Engineer: The target is Tail tubular protein A from Negativicutes: MLGTLSELDAINIILSSVGNDLVNSLDDEVDVDIANAKNILELTSRNIQRKGWDFNTYRYTMYPDVYTKKILWDNRIIKFSSEDGNTYAKRGNYLYNMSNQTDEYDREVVLTAIMALDFEDLPDCFKSYIAARAAIDFQSRYFGDQQVSQDLQYNMQEAYQDIVQYDMDMGNYNMLNLTNVSSVLERS

The starting nanobody, numbered sequentially, is: QVQLVESGGGSAQPGGSLRLSCAVSGSLFLANSMGWFRQAPGKQRELVARIYVLNGSPNYADSVKGRFTISRDNGWNTVYLQSNSLKPEDSAVYYCNVKKHQPVRRGEDNYWGQGTQVTVSS

Predicted starting complex, target first:
């Protein structure tokens, strides 16, 4: 995709929010500001994606292993629901059928799943919003007083309207109203 | 977008072997399975073998079990079909396939190569 925001571009947006120099590479693992910017970018990305949008909502078909009959969990699944009336949970590294009290399967299971995408796989408007939001968080943590420039807030608000419009144009299939949440089932 | 290029097709005698290769390029984000289908003249395209990406498990059509073996390299850049004990009924155009998990609303989820001919003489 031509003209899309790179991860390096996003990190530089975050670093510039506090007046830091831009970087040409993310390979400096000992630079505290780069490490913190990466961390905030990753956390912000996951938090925004967790709401569930058309672009990251998938019909995910899970298949049992032919020998163990167990279904391996995909850690990219943030939230999910099933269409077969069963209640499922993550148990260790495997899918567990709570309704039938088993972790063995003789056929596939289909979930509607909210998936965590890597930054480079996101739609460009989501990359822009996530970078803008992360920059605000970084500035707040760096200065310690939660003070955020009016320009950063304005830019973030415009980027938010862009992602809402993008999601509406793609036929907003939002899973926020679904009741099946894997994190709730794992509290025990 | 995924691009698939098959190779290794050709002619064989009954009981012979061929090894098909599929070069895979492009994004494999959320790929579900990779594999091989075939289509003989006048017949529908049918599964031959696939590997599920998450767990590496193979799945074979009954007609090829024990004779064909599907495999891949570590990077999922190439998928292979080792076709042993070939029979005249194995003659078909063989297509490489990548299936991604389907976005709920839309999007392309199946990618196909152009096919490679396998002919087993009687």

Analyst: All structures and binding outcomes here are predicted from modeled complexes, not measured.

Engineer: What does V104I do in the binder's CDR3?

Analyst: Predicted affinity increases, making this mutant the reference. Both residues pack on target T57 and form a backbone hydrogen bond with it. Isoleucine is slightly larger, but it loses valine's contact with target Y58, so the contacts don't explain the gain.

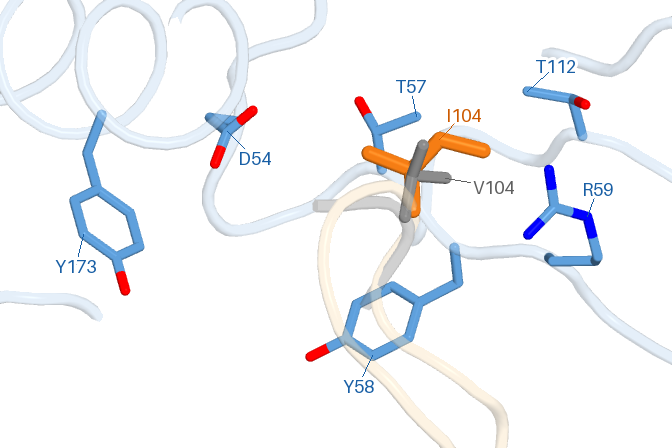
V104I near target T57 and Y58, with the old side chain gray, the new one orange and target residues blue. In every panel, a dashed line is a polar contact in that particular model; a bond that most other predictions lack is treated as absent in the text.

Engineer: And H101W with P103Y, also in CDR3?

Analyst: That is a much poorer predicted binder. Tryptophan keeps histidine's packing on target Y60 and adds Y58, R76 and M115. Tyrosine keeps proline's contact with target Y58, reaches F55 and M170, and hydrogen-bonds to D54. Despite the extra contacts, two large rings may strain the loop.

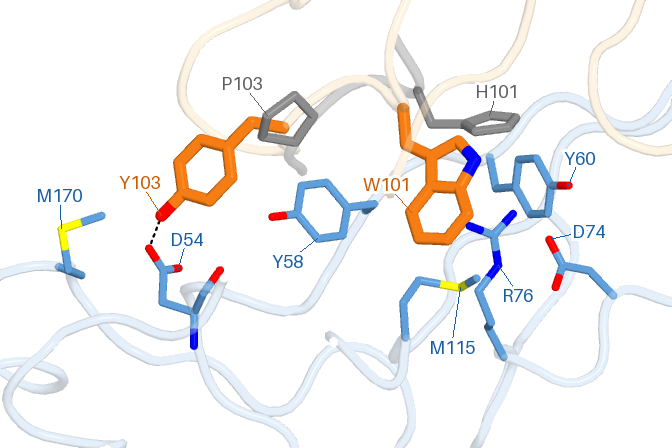
H101W and P103Y near target D54, Y58 and Y60.

Engineer: What about Y52K in CDR2?

Analyst: Predicted affinity decreases sharply. Lysine still touches target Y63 and adds a hydrogen bond to the P64 backbone, and polar contacts appear elsewhere. A flexible, charged chain is probably a poor substitute for an aromatic ring against Y63.

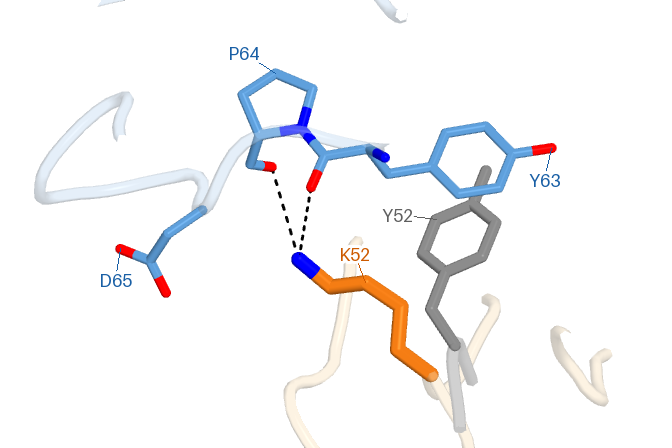
Y52K beside target Y63 and P64.

Engineer: How does R105H fare in CDR3?

Analyst: Predicted affinity is essentially unchanged, so the reference stays. Arginine's salt bridge to target D54 becomes a hydrogen bond, and histidine also packs on Y173. The positive charge seems dispensable.

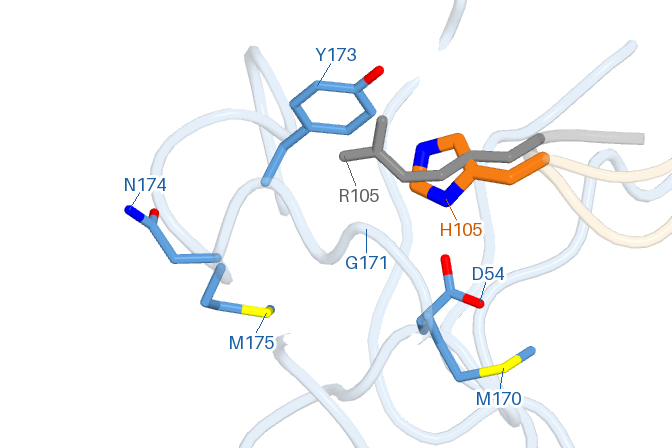
R105H near target D54 and Y173.

Engineer: And I104Q?

Analyst: This mutant is a far poorer predicted binder. Isoleucine sits against target T57, bonded backbone to backbone, whereas glutamine yields no reliable model of the complex. That leaves no new contacts to explain the loss.

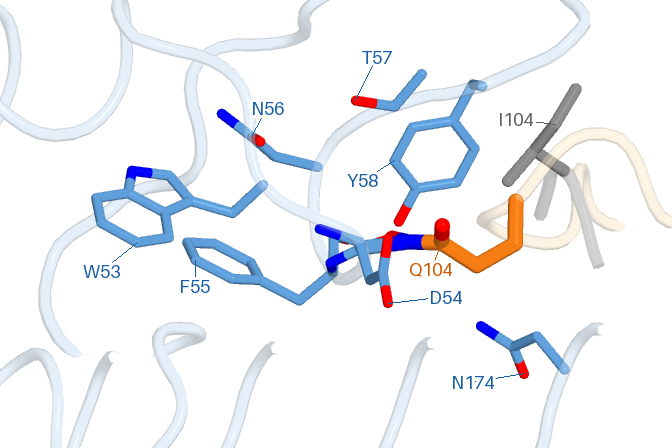
I104Q near target T57 and Y58.

Engineer: What happens with F29H in CDR1?

Analyst: Predicted affinity holds steady, and the change isn't kept. Phenylalanine rests on target L117, while histidine meets D121 instead. Binder L30 picks up the L117 contact, perhaps compensating.

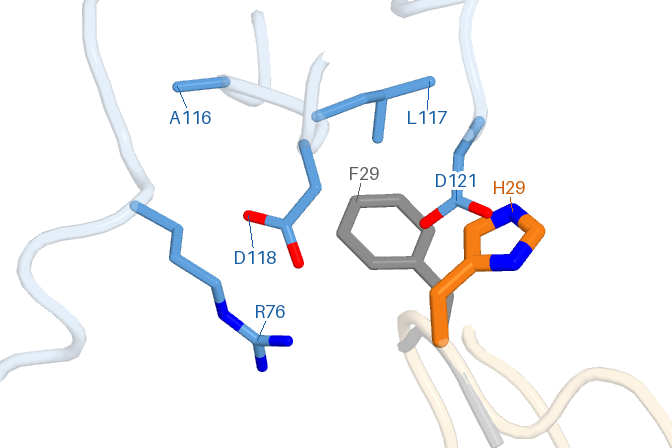
F29H near target L117 and D121.

Engineer: Suppose L54R and S57M in CDR2 come together with H101F?

Analyst: Predicted affinity decreases steeply. In the reference, binder L54 packs on target L72 and D74, binder S57 hydrogen-bonds to target D65, and binder H101 lies against target Y60. The mutant has no dependable placement, and no single change can be blamed.

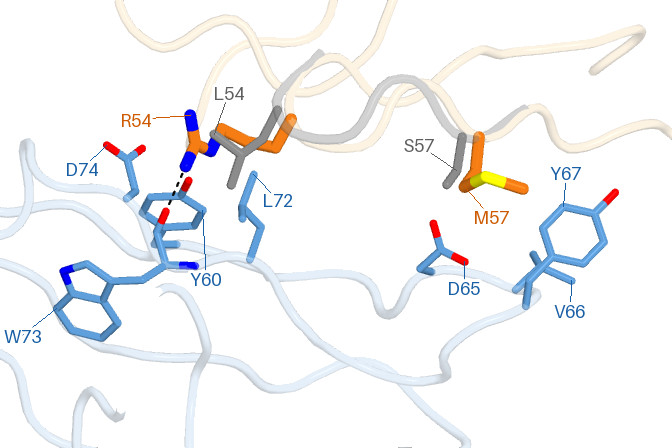
L54R and S57M near target D65, L72 and D74.

Engineer: How about F29Y, S57H and I104W?

Analyst: They make a much poorer predicted binder. The original residues contact target L117, D65 and T57, respectively. Every replacement is larger, so crowding is plausible, but the modeled complex is too uncertain to show it.

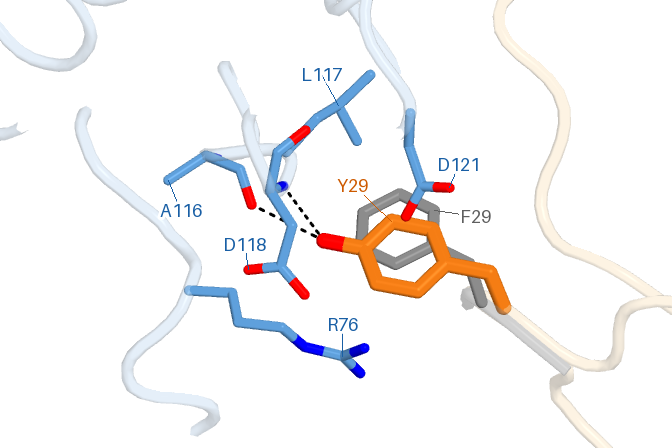
F29Y near target L117 and D121.

Engineer: What do L30M and N32E do in CDR1?

Analyst: The pair gives a better predicted binder and becomes the reference. Methionine keeps leucine's packing on target Y58 and M115 and extends to Y60. Asparagine only grazes target T61 and Y63, whereas glutamate packs on Y63 and hydrogen-bonds to it. Longer reach may help at either position.

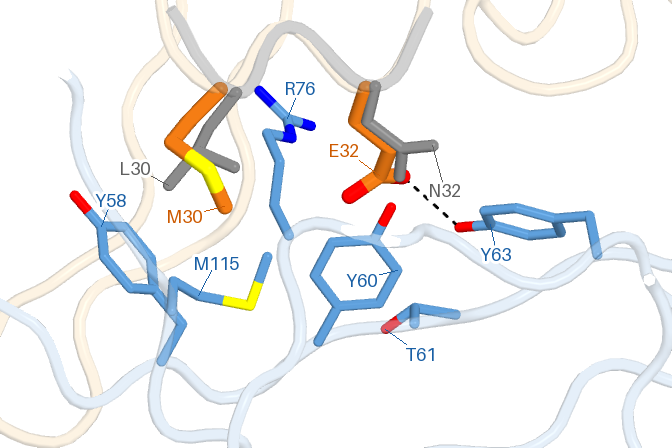
L30M and N32E near target Y58, Y60, Y63 and M115.

Engineer: And reverting with E32N and I104V?

Analyst: Predicted affinity decreases. The hydrogen bond from position 32 to target Y63 disappears, and valine lacks the contact with target R59 that isoleucine makes in this reference. Binder M30 also loses target Y60, and binder N55 its bond to the Y63 backbone. This supports keeping E32 and I104, without separating their contributions.

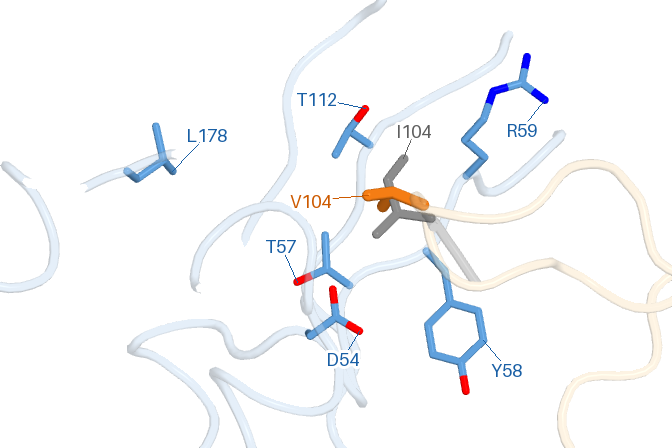
I104V near target T57, Y58 and R59.

Engineer: What about N55Y in CDR2 with R105N?

Analyst: The result is a poorer predicted binder. Tyrosine keeps asparagine's bond to the target Y63 backbone and adds one to L72, but binder S57 loses its bonds to target D65 and V66. At 105, the salt bridge to target D54 becomes a hydrogen bond, and packing shifts from N174 and L178 to Y173. Since R105H gives up that bridge harmlessly, disturbance of CDR2 may matter more.

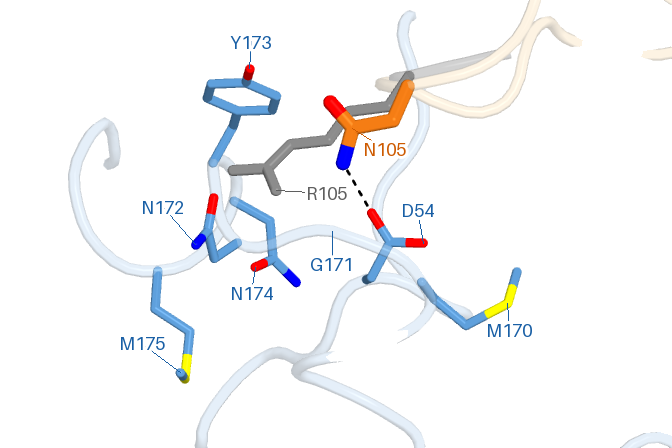
R105N near target D54, Y173 and N174.

Engineer: How do F29L, P103N and R105H fare together?

Analyst: Predicted affinity increases, and all three enter the reference. Leucine preserves the packing on target L117 and D121. Asparagine keeps target Y58 and hydrogen-bonds to the backbone of D54, F55 and T57, whereas proline has no donor to offer. Histidine leaves target D54 for M170 and G171. The new bonds are a plausible source of the gain, though P103N is never tested alone.

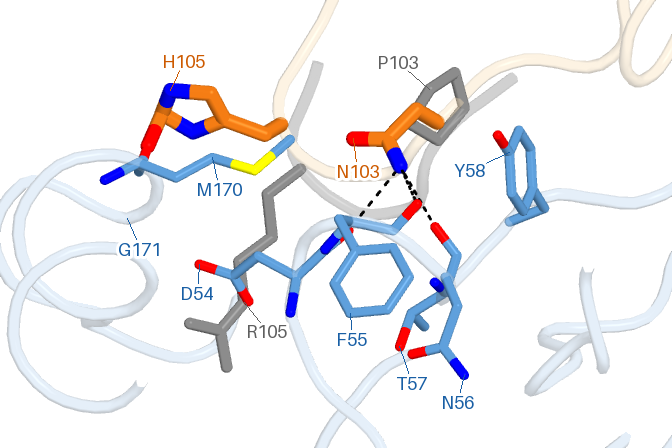
P103N and R105H near target D54, F55, T57 and M170.

Engineer: And I104N?

Analyst: Predicted affinity is about the same, so isoleucine stays. Asparagine loses the packing on target T57 and Y58 but retains the backbone bond to T57. Hydrophobicity therefore seems optional here. Glutamine's much poorer showing could reflect its length or the different reference.

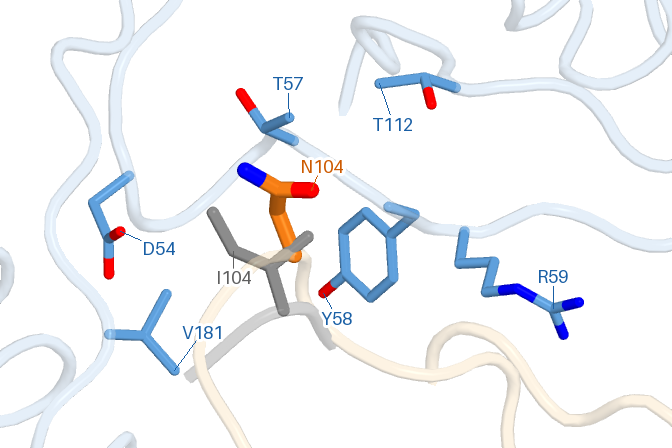
I104N near target T57 and Y58.

Engineer: What about E32W, N55W and N103W?

Analyst: Predicted affinity decreases greatly, with no trustworthy binding arrangement. In the reference, binder E32 and N55 hydrogen-bond to target Y63, and binder N103 to the target backbone around F55. Bulky tryptophans probably can't reproduce that network, though their individual effects are unknown.

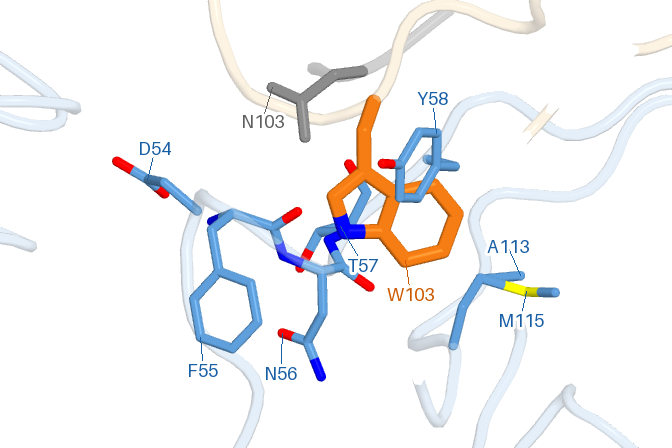
N103W, overlaid on the earlier design's pose, near target D54, F55 and T57.

Engineer: And H101W alone?

Analyst: It is a poorer predicted binder. Tryptophan keeps histidine's packing on target Y60 and T61 and even adds a bond to the T61 backbone, so the contacts don't account for the loss. Both mutants containing it fare worse, suggesting the ring is too large.

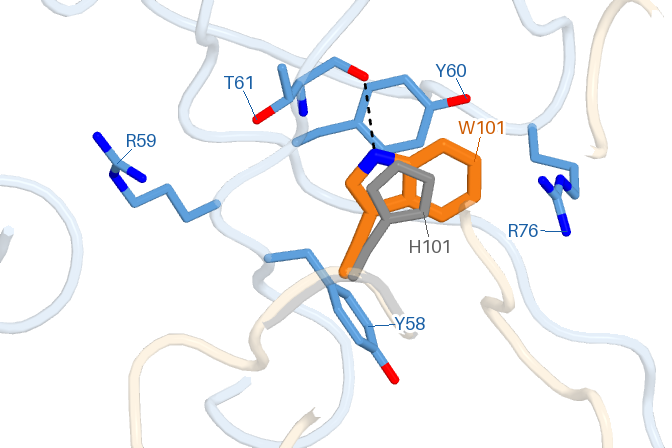
H101W beside target Y60 and T61.

Engineer: Which design is best overall?

Analyst: The one carrying F29L, L30M, N32E, P103N, V104I and R105H. It is a far better predicted binder than the start, with a confidently modeled interface.

Its sequence is: QVQLVESGGGSAQPGGSLRLSCAVSGSLLMAESMGWFRQAPGKQRELVARIYVLNGSPNYADSVKGRFTISRDNGWNTVYLQSNSLKPEDSAVYYCNVKKHQNIHRGEDNYWGQGTQVTVSS

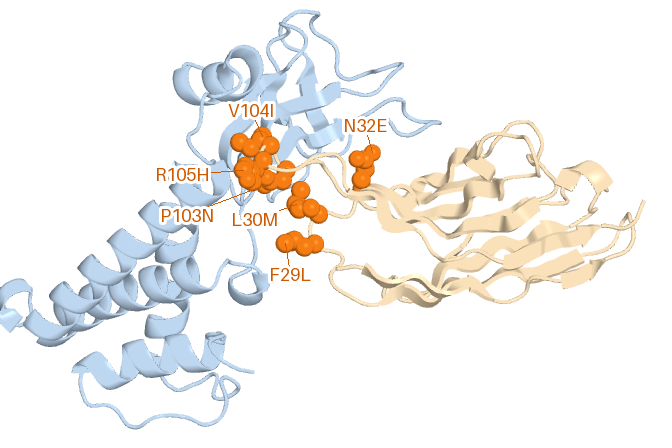
The final complex, with the target pale blue, the binder pale orange and changed side chains as orange spheres.

Engineer: What does this target want from a binder?

Analyst: The predictions favor a CDR3 running along the target's T57–T61 strand, with backbone bonds from binder Q102 and I104. They favor histidine at 101 and a compact hydrogen-bonding residue at 103. Isoleucine beats valine at 104, where asparagine is tolerated, and 105 needs no salt bridge.

Around target Y63, they favor the binder's aromatic Y52 and polar E32 and N55. Hydrophobic side chains at binder 29, 30 and 54 cover target L117, the Y58/Y60/M115 patch and L72, respectively, though 29 also accepts histidine.

They disfavor lysine at 52, glutamine at 104, tryptophan at 101 and several bulky changes at once. Extra contacts alone don't ensure higher predicted affinity.